A walk along a minibinder's interface with a CdiI immunity protein

The starting design is an 81-residue helical minibinder that lays its fourth helix against a CdiI family contact-dependent growth inhibition immunity protein from an Alphaproteobacteria bacterium. Helices 2 and 3 add contacts alongside. Every structure and binding outcome here comes from prediction, not experiment.

Target sequence: MTLLHDPNEKNACVYANERFCSIKTYSGMGLIMGDFRGKEYILLPDASEEELGQAILGALSYSRVVNRKADPELWDTEAAKIRAQKWIVGLMQRFGYKTRAAMFRKMKSCDIVMKSGMIEISPSRRERNGNLFSGEGIQKSDYIYLPDTSTPAEIGAGLKLALSRCLPKEIE

Starting binder, the first running best: MSELEKQLEEKIDKVKKTGSTEALLELVDWIFEKLEEKGGKPLNITKRSYRRLVKVLAKMYGDEGNRLIKMLFNNIEFKEE

Co-folded model of the target and the binder:
Amino acid sequence: MTLLHDPNEKNACVYANERFCSIKTYSGMGLIMGDFRGKEYILLPDASEEELGQAILGALSYSRVVNRKADPELWDTEAAKIRAQKWIVGLMQRFGYKTRAAMFRKMKSCDIVMKSGMIEISPSRRERNGNLFSGEGIQKSDYIYLPDTSTPAEIGAGLKLALSRCLPKEIE
Amino acid sequence: MSELEKQLEEKIDKVKKTGSTEALLELVDWIFEKLEEKGGKPLNITKRSYRRLVKVLAKMYGDEGNRLIKMLFNNIEFKEE
């Protein structure tokens, strides 16, 4: 993508279910992807708001503004597919899921963007395919906005609130 | 079917036929170009075309494609098929 980008923009993504909360560095320029050169923090569901906020700030600190010329591997489709598969299998093994469907059944995902002095945490909808997430049903008023000077505990509380706004609501 | 949607469907078909990173990135670049041409206004496509686009992105990028899929949803208005 050729659109101008905030050179200080930082990105992360959260995937959380009943057994874990994964917070990963995302990077790019316009087209934002999981950054395997960044960090992933895996917390348990009883993690404190401070622990969650510290992980978010950690993941954000590794976020890069890079384009496809500077790091083509990030957008290579075969490499990305392999990384995604390894990530899923690794979490399934670590947390005792027998199927991908079981791991994603109650999964929630939030995007985190830090730019222009603010942290934005956006909820999402898990689609019926289980591992697809969209903005359907999510209003801008559902987003959490915090100053980037917020404490880790405030940021973690913001994440918990954003996760509570994810769709569908807990159903099984 | 609009000219925009015809071009979208052609680029989706090219990705499905070739399975190549190049075809996928051409599709993605074309989408961002069209959004820029519209000055940030959403693209008008059918739900059918949107679902096909999402399917190809998910197939090519796996779960790392979810950020792009979420962005696309926020920049599309659905028209009747």

The first mutant is F32K+K70E. Binder Phe32, on helix 2, has no steady target contact, while Lys70, on helix 4, salt-bridges to target Asp111 and hydrogen-bonds to Ser109. Set against the running best, this is predicted to be a far weaker binder. It cannot be placed reliably, but a carboxylate facing Asp111 would plausibly turn attraction into repulsion.

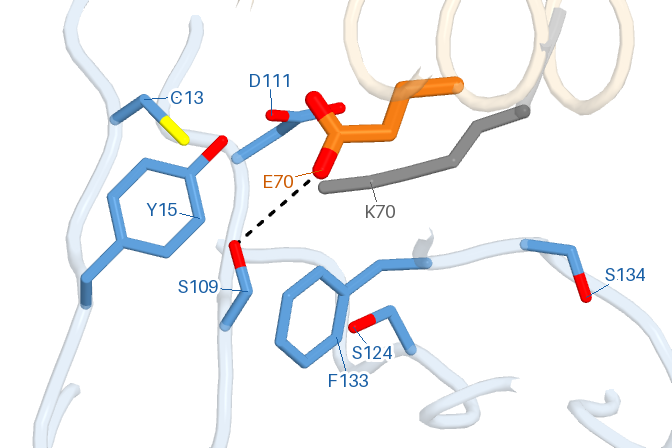
K70E near target Ser109 and Asp111, with the old side chain gray, the new one orange and target residues blue. In every panel, a dashed line is a polar contact in that particular model; the discussion ignores those that don't recur across predictions.

Y50M+L68Q changes binder Tyr50, which grazes target Ser134, and binder Leu68, which rests on target Leu31. It is predicted to bind about as well as the running best and is not kept. The binder shifts, leaving Met50 without a steady partner and Gln68 brushing target Ile32 and Met33. The shift may compensate for the lost hydrophobic contact.

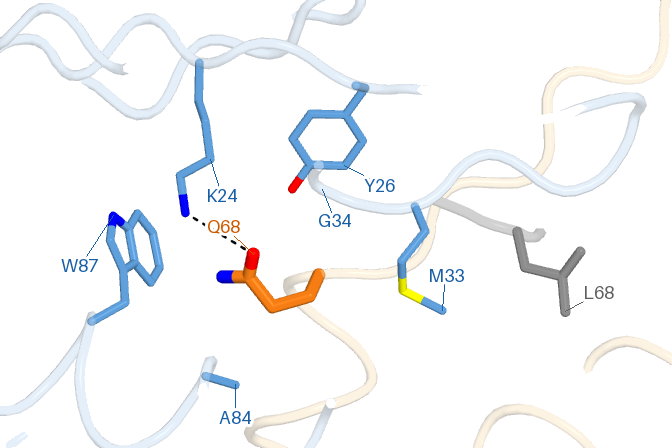
L68Q near target Tyr26 and Met33, with the old binder laid onto the new pose.

Binder Met60 leans on target Thr77, and binder Lys70 pairs with target Asp111. If M60R+K70Q is made, binding is expected to be much poorer. No dependable pose emerges. Neutral glutamine cannot form a salt bridge, so simply losing the charge may be costly, though Arg60 could share the blame.

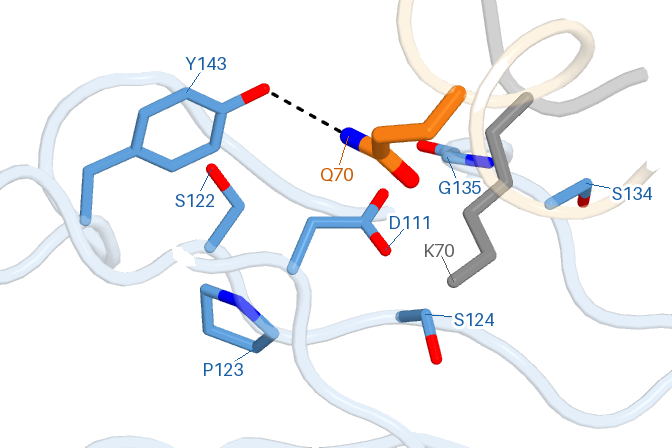
K70Q beside target Asp111, Ser124 and Ser134.

F32Y+I69V alters binder Phe32, without a steady partner, and Ile69, which only brushes target Leu132 and Phe133. The computed verdict is greatly reduced binding. The placement is uncertain, and the old contacts do not explain why such conservative substitutions cost so much.

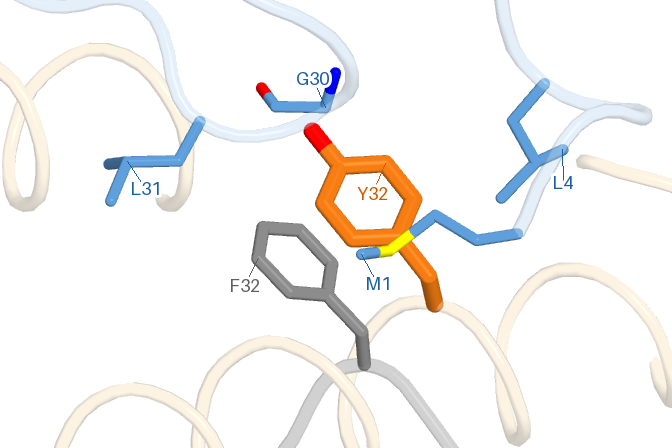
F32Y near target Leu4, Gly30 and Leu31.

In D29Q+F73H, the binder replaces Asp29, salt-bridged to target Arg68, and Phe73, lying against target Gly135 and Glu136. The mutant is modelled as a much weaker binder than the running best. Its pose is unresolved; losing the charge pair, the larger nonpolar ring or both could be responsible.

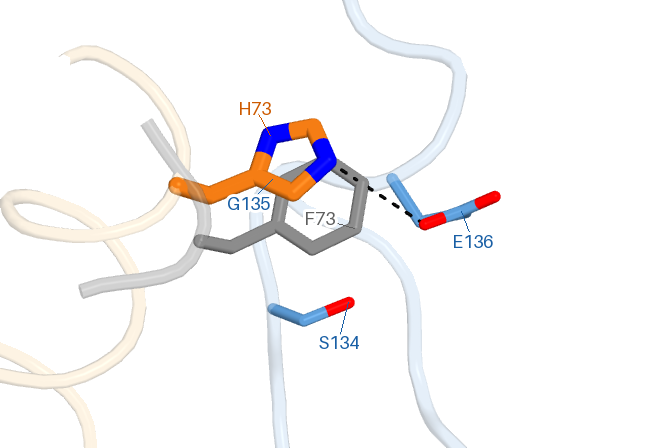
F73H beside target Gly135 and Glu136.

D63E+N66F changes the start of helix 4. Binder Asp63 touches target Ile88 and Asn131, while binder Asn66 hydrogen-bonds to target Tyr15 and the backbone of Asn131 and Phe133. Predicted binding roughly matches the running best, which stays. Glu63 reaches target Lys24, Tyr26 and Trp87, and Phe66 nestles among target Tyr15, Phe104 and the Asn131 to Phe133 loop. These contacts may offset the lost hydrogen bonds.

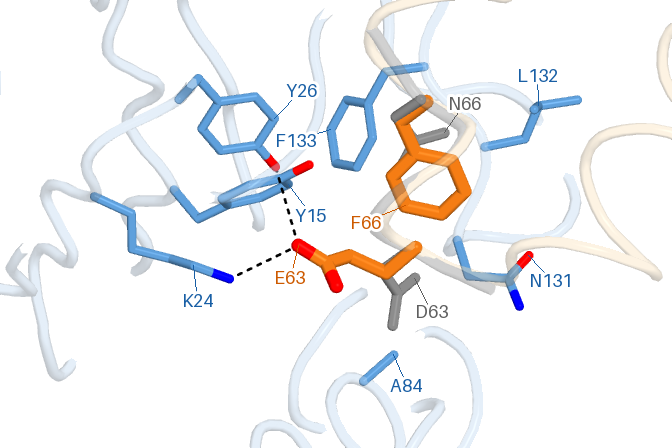
D63E+N66F among target Tyr15, Lys24, Tyr26 and Phe133.

D29Y+G62L replaces binder Asp29, the partner of target Arg68, and binder Gly62, a loop residue with no steady contact. With these substitutions, binding is expected to be poorer. The model finds no trustworthy placement. The salt bridge may be missed, or the loop may need glycine's small size and flexibility.

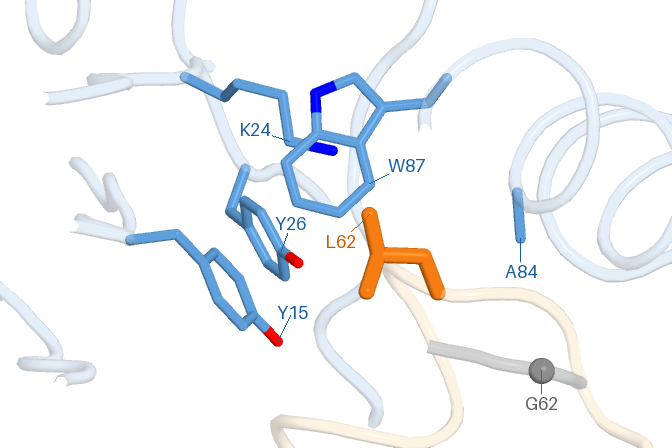
G62L, laid onto the earlier pose, near target Tyr26, Ala84 and Trp87.

E64W+N66Y puts aromatic rings in place of binder Glu64, salt-bridged to target Arg83, and Asn66, bonded to target Tyr15 and the loop backbone. The predicted verdict is reduced binding. The new contacts are uncertain. Since a ring at position 66 was tolerated alongside Glu63, Trp64 or tyrosine's hydroxyl may be the difficulty.

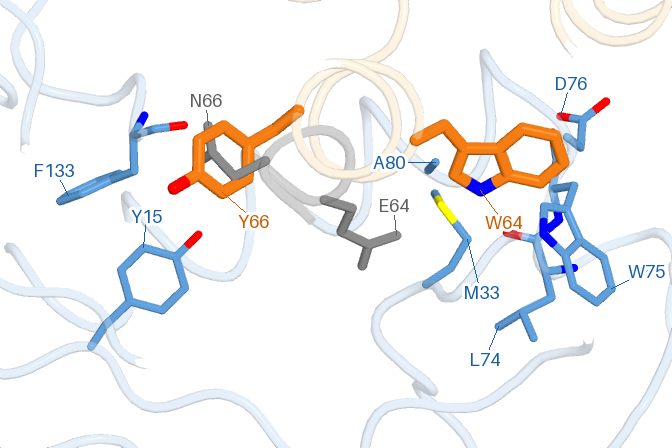
E64W+N66Y, laid onto the earlier pose, near target Tyr15, Met33 and Trp75.

Y61W+G65T changes binder Tyr61, which sits against target Met33, Trp75, Thr77 and Ala80, and binder Gly65, which has no steady partner. Against the running best, this is a stronger predicted binder, and both substitutions carry forward. Trp61 keeps a hydrogen bond to the target's Trp75 backbone and trades Ala80 for Leu31. The larger ring may cover this hydrophobic patch better, although Thr65, still without steady contact, could help by stiffening the binder.

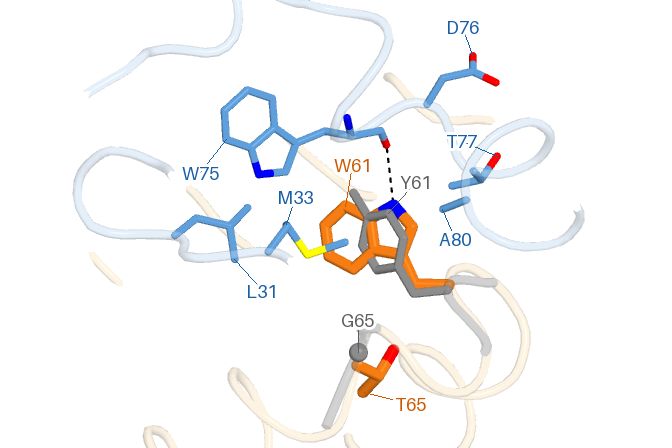
Y61W+G65T with target Leu31, Met33, Trp75 and Thr77.

T21Q+D63E lengthens binder Thr21 and Asp63, which hydrogen-bond to target Thr77 and Asn131 respectively. The mutant is expected to bind more avidly than the running best, and replaces it. Gln21 preserves the old contacts, while Glu63 adds a salt bridge to target Arg100 and packing against Ile88. Its extra reach may explain the gain, though binder Lys47 also picks up target Glu136.

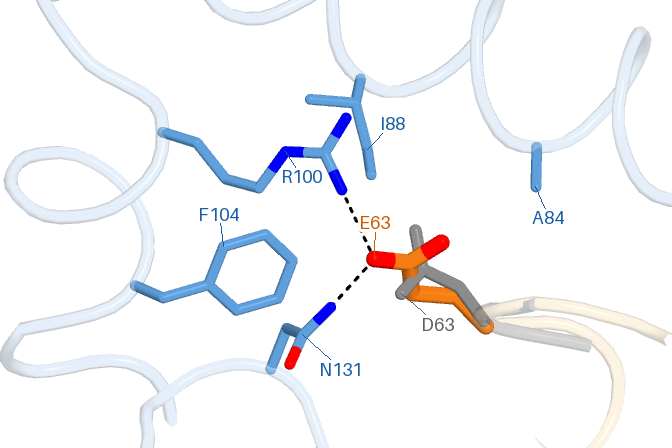
D63E with target Ile88, Arg100 and Asn131.

Binder Glu64 now touches target Met33 and Ala80 and hydrogen-bonds to the Gly34 backbone; binder Phe73 still covers target Gly135 and Glu136. If E64R+F73M is made, predicted binding is far poorer. Both new residues retain the packing, but the Gly34 bond disappears and binder Trp61 loses target Trp75. Arginine's side chain, a hydrogen-bond donor, probably cannot stand in for an acceptor, and methionine lacks the flat ring.

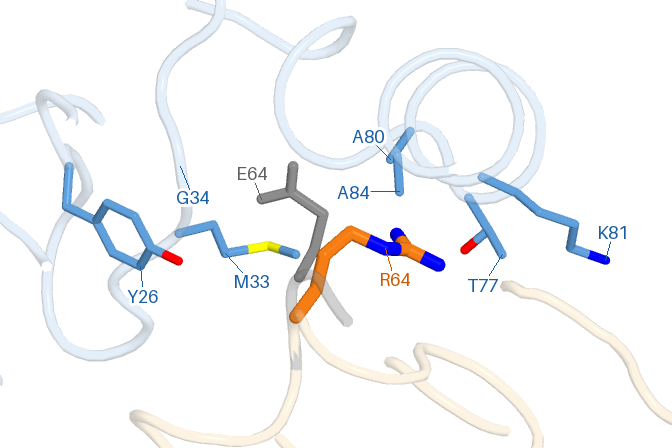
E64R beside target Met33, Gly34 and Ala80.

F32W+R51P changes binder Phe32, now resting on target Gly30 and Leu31, and binder Arg51, which has no steady contact. The modelled verdict is sharply reduced binding. Trp32 trades Leu31 for target Leu4, while Pro51 finds no partner. Binder Lys47, Met60 and Trp61 all lose contacts, suggesting that proline distorts their shared helix 3.

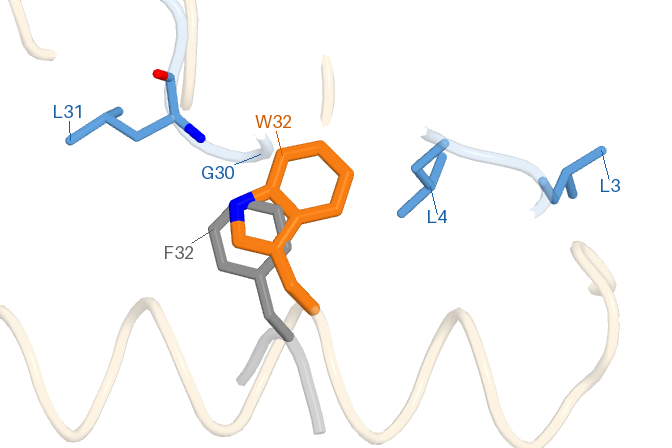
F32W with target Leu4, Gly30 and Leu31.

Q21K+N66E puts charges in place of two binder amides: Gln21, bonded to target Thr77, and Asn66, bonded to target Tyr15, Asn131 and Phe133. Compared with the running best, it is computed to be a far weaker binder. No reliable pose results. Glutamate cannot donate hydrogen bonds to backbone carbonyls, which may matter, but the effect of Lys21 cannot be separated.

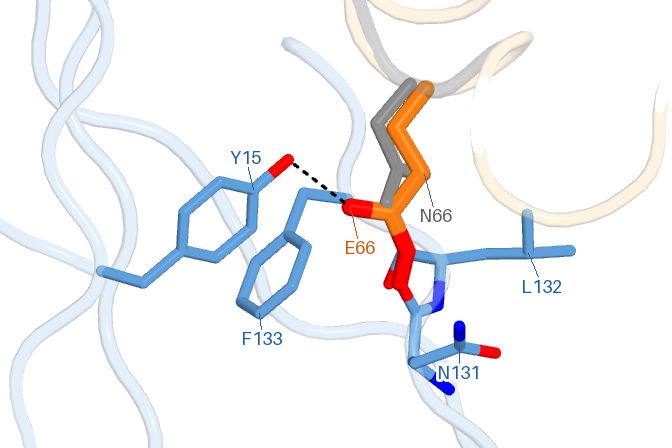
N66E near target Tyr15, Asn131 and Phe133.

V54I+I69N changes binder Val54, which grazes target Leu132, and binder Ile69, which rests on target Ser134. It is predicted to bind more tightly than the running best, and both substitutions are kept. Ile54 still only grazes Leu132, whereas Asn69 adds hydrogen bonds to target Glu127 and the Phe133 backbone. An amide suited to this polar loop seems the likelier contributor.

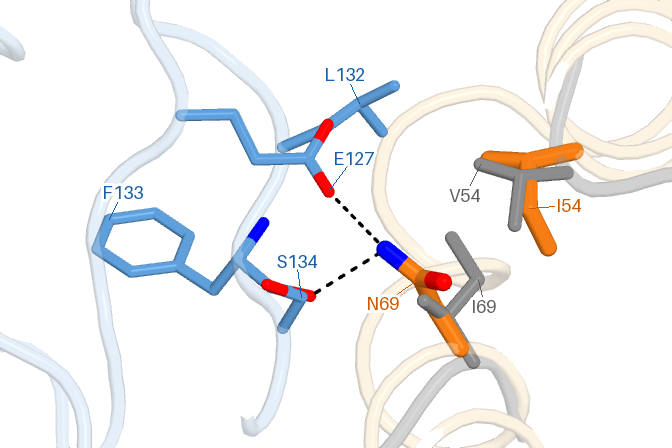
V54I+I69N with target Glu127, Leu132, Phe133 and Ser134.

Binder Lys59 hydrogen-bonds through its backbone to target Lys81, and binder Asn66 still links target Tyr15 to the loop. With K59R+N66K, binding is expected to be poorer. Arg59 scarcely meets Lys81, and Lys66 stretches to salt-bridge with target Asp111. That aspartate already has binder partners, so another may not repay the lost hydrogen bonds.

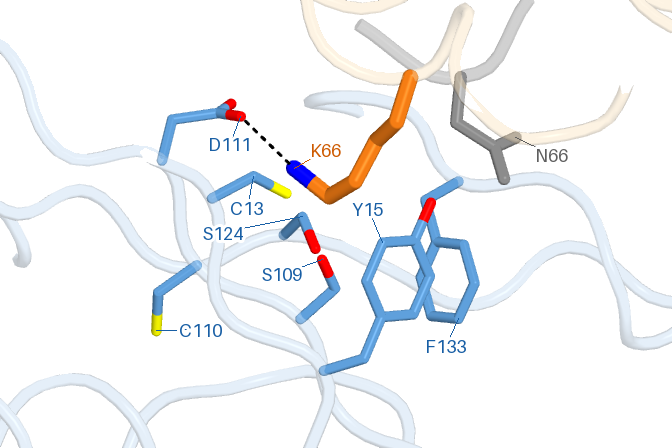
N66K among target Cys13, Tyr15, Ser109 and Asp111.

E9L+K47Y replaces binder Glu9, on helix 1 without steady target contact, and Lys47, salt-bridged to target Glu136. The computed verdict is improved binding, making this the running best. Tyr47 hydrogen-bonds to Glu136, Leu9 finds no target partner, and binder Arg51 gains a salt bridge to target Glu127. Helix 3 may sit better, but neither substitution can be credited alone.

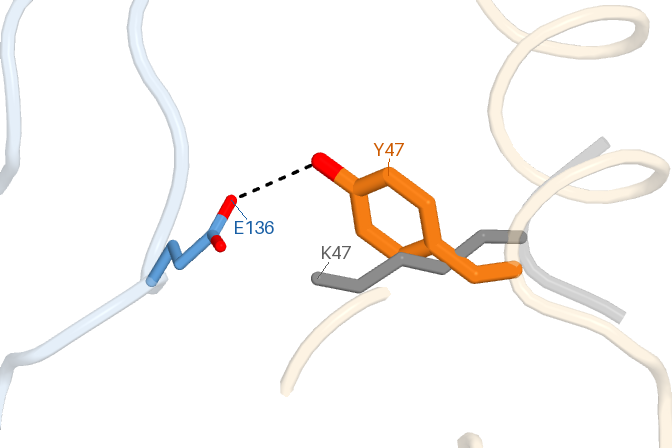
K47Y beside target Glu136.

N66I+K70P replaces binder Asn66, with its bonds to target Tyr15 and the loop, and Lys70, with its hold on target Ser109 and Asp111. Set against the running best, it is a much weaker predicted binder. The pose shifts: Ile66 lies against target Met33, and Pro70 only skims target Asp111 and Tyr143. Both sets of polar bonds are gone, and proline probably disturbs helix 4.

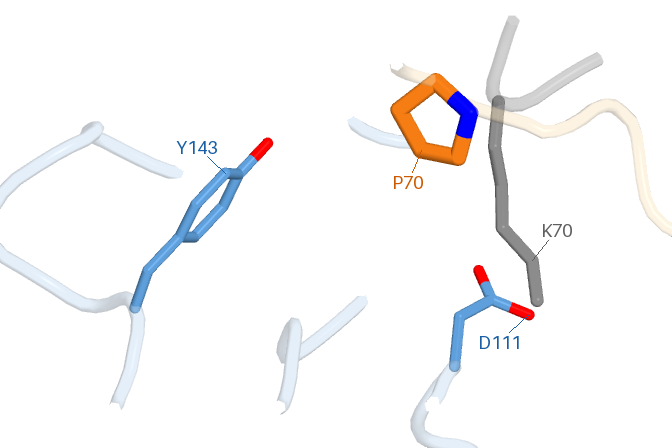
K70P near target Asp111 and Tyr143, with the old binder laid onto the new pose.

The best design overall carries E9L+T21Q+K47Y+V54I+Y61W+D63E+G65T+I69N and is predicted to bind far better than the start.

Final binder: MSELEKQLLEKIDKVKKTGSQEALLELVDWIFEKLEEKGGKPLNITYRSYRRLIKVLAKMWGEETNRLNKMLFNNIEFKEE

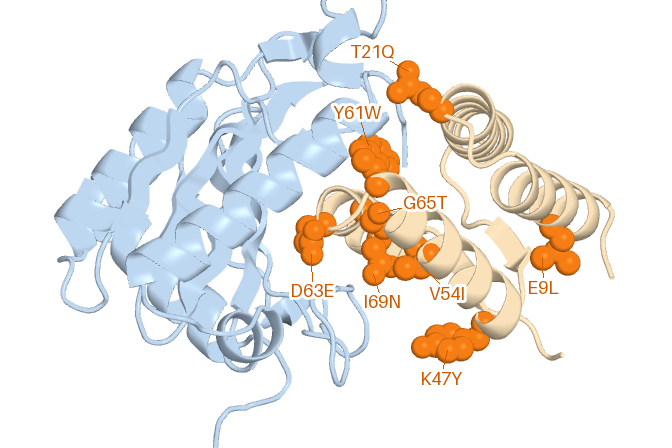
The final complex, with the target pale blue, the binder pale orange and substituted side chains as orange spheres.

The predictions favor a binder whose helix 4 meets the target with well-matched polar groups: Arg67 and Lys70 at target Asp111, Glu63 at target Arg100, Glu64 at the target's Gly34 backbone, and the amides Asn66 and Asn69 along the target loop around Phe133. Aromatic rings flank them, with binder Phe32 and Trp61 on the patch around target Leu31 and binder Phe73 over target Gly135 and Glu136. At the edges, binder Gln21, Asp29 and Tyr47 supply polar partners for target Thr77, Arg68 and Glu136 respectively.

They disfavor removing the binder's charges at positions 29, 64 and 70, placing a charge at 66, replacing Phe32 or Phe73, and putting proline into the contacting helices. Binder positions 50 and 68 look more forgiving, as does phenylalanine at 66 when paired with Glu63. Because every mutant changes two residues, each of these preferences remains an inference.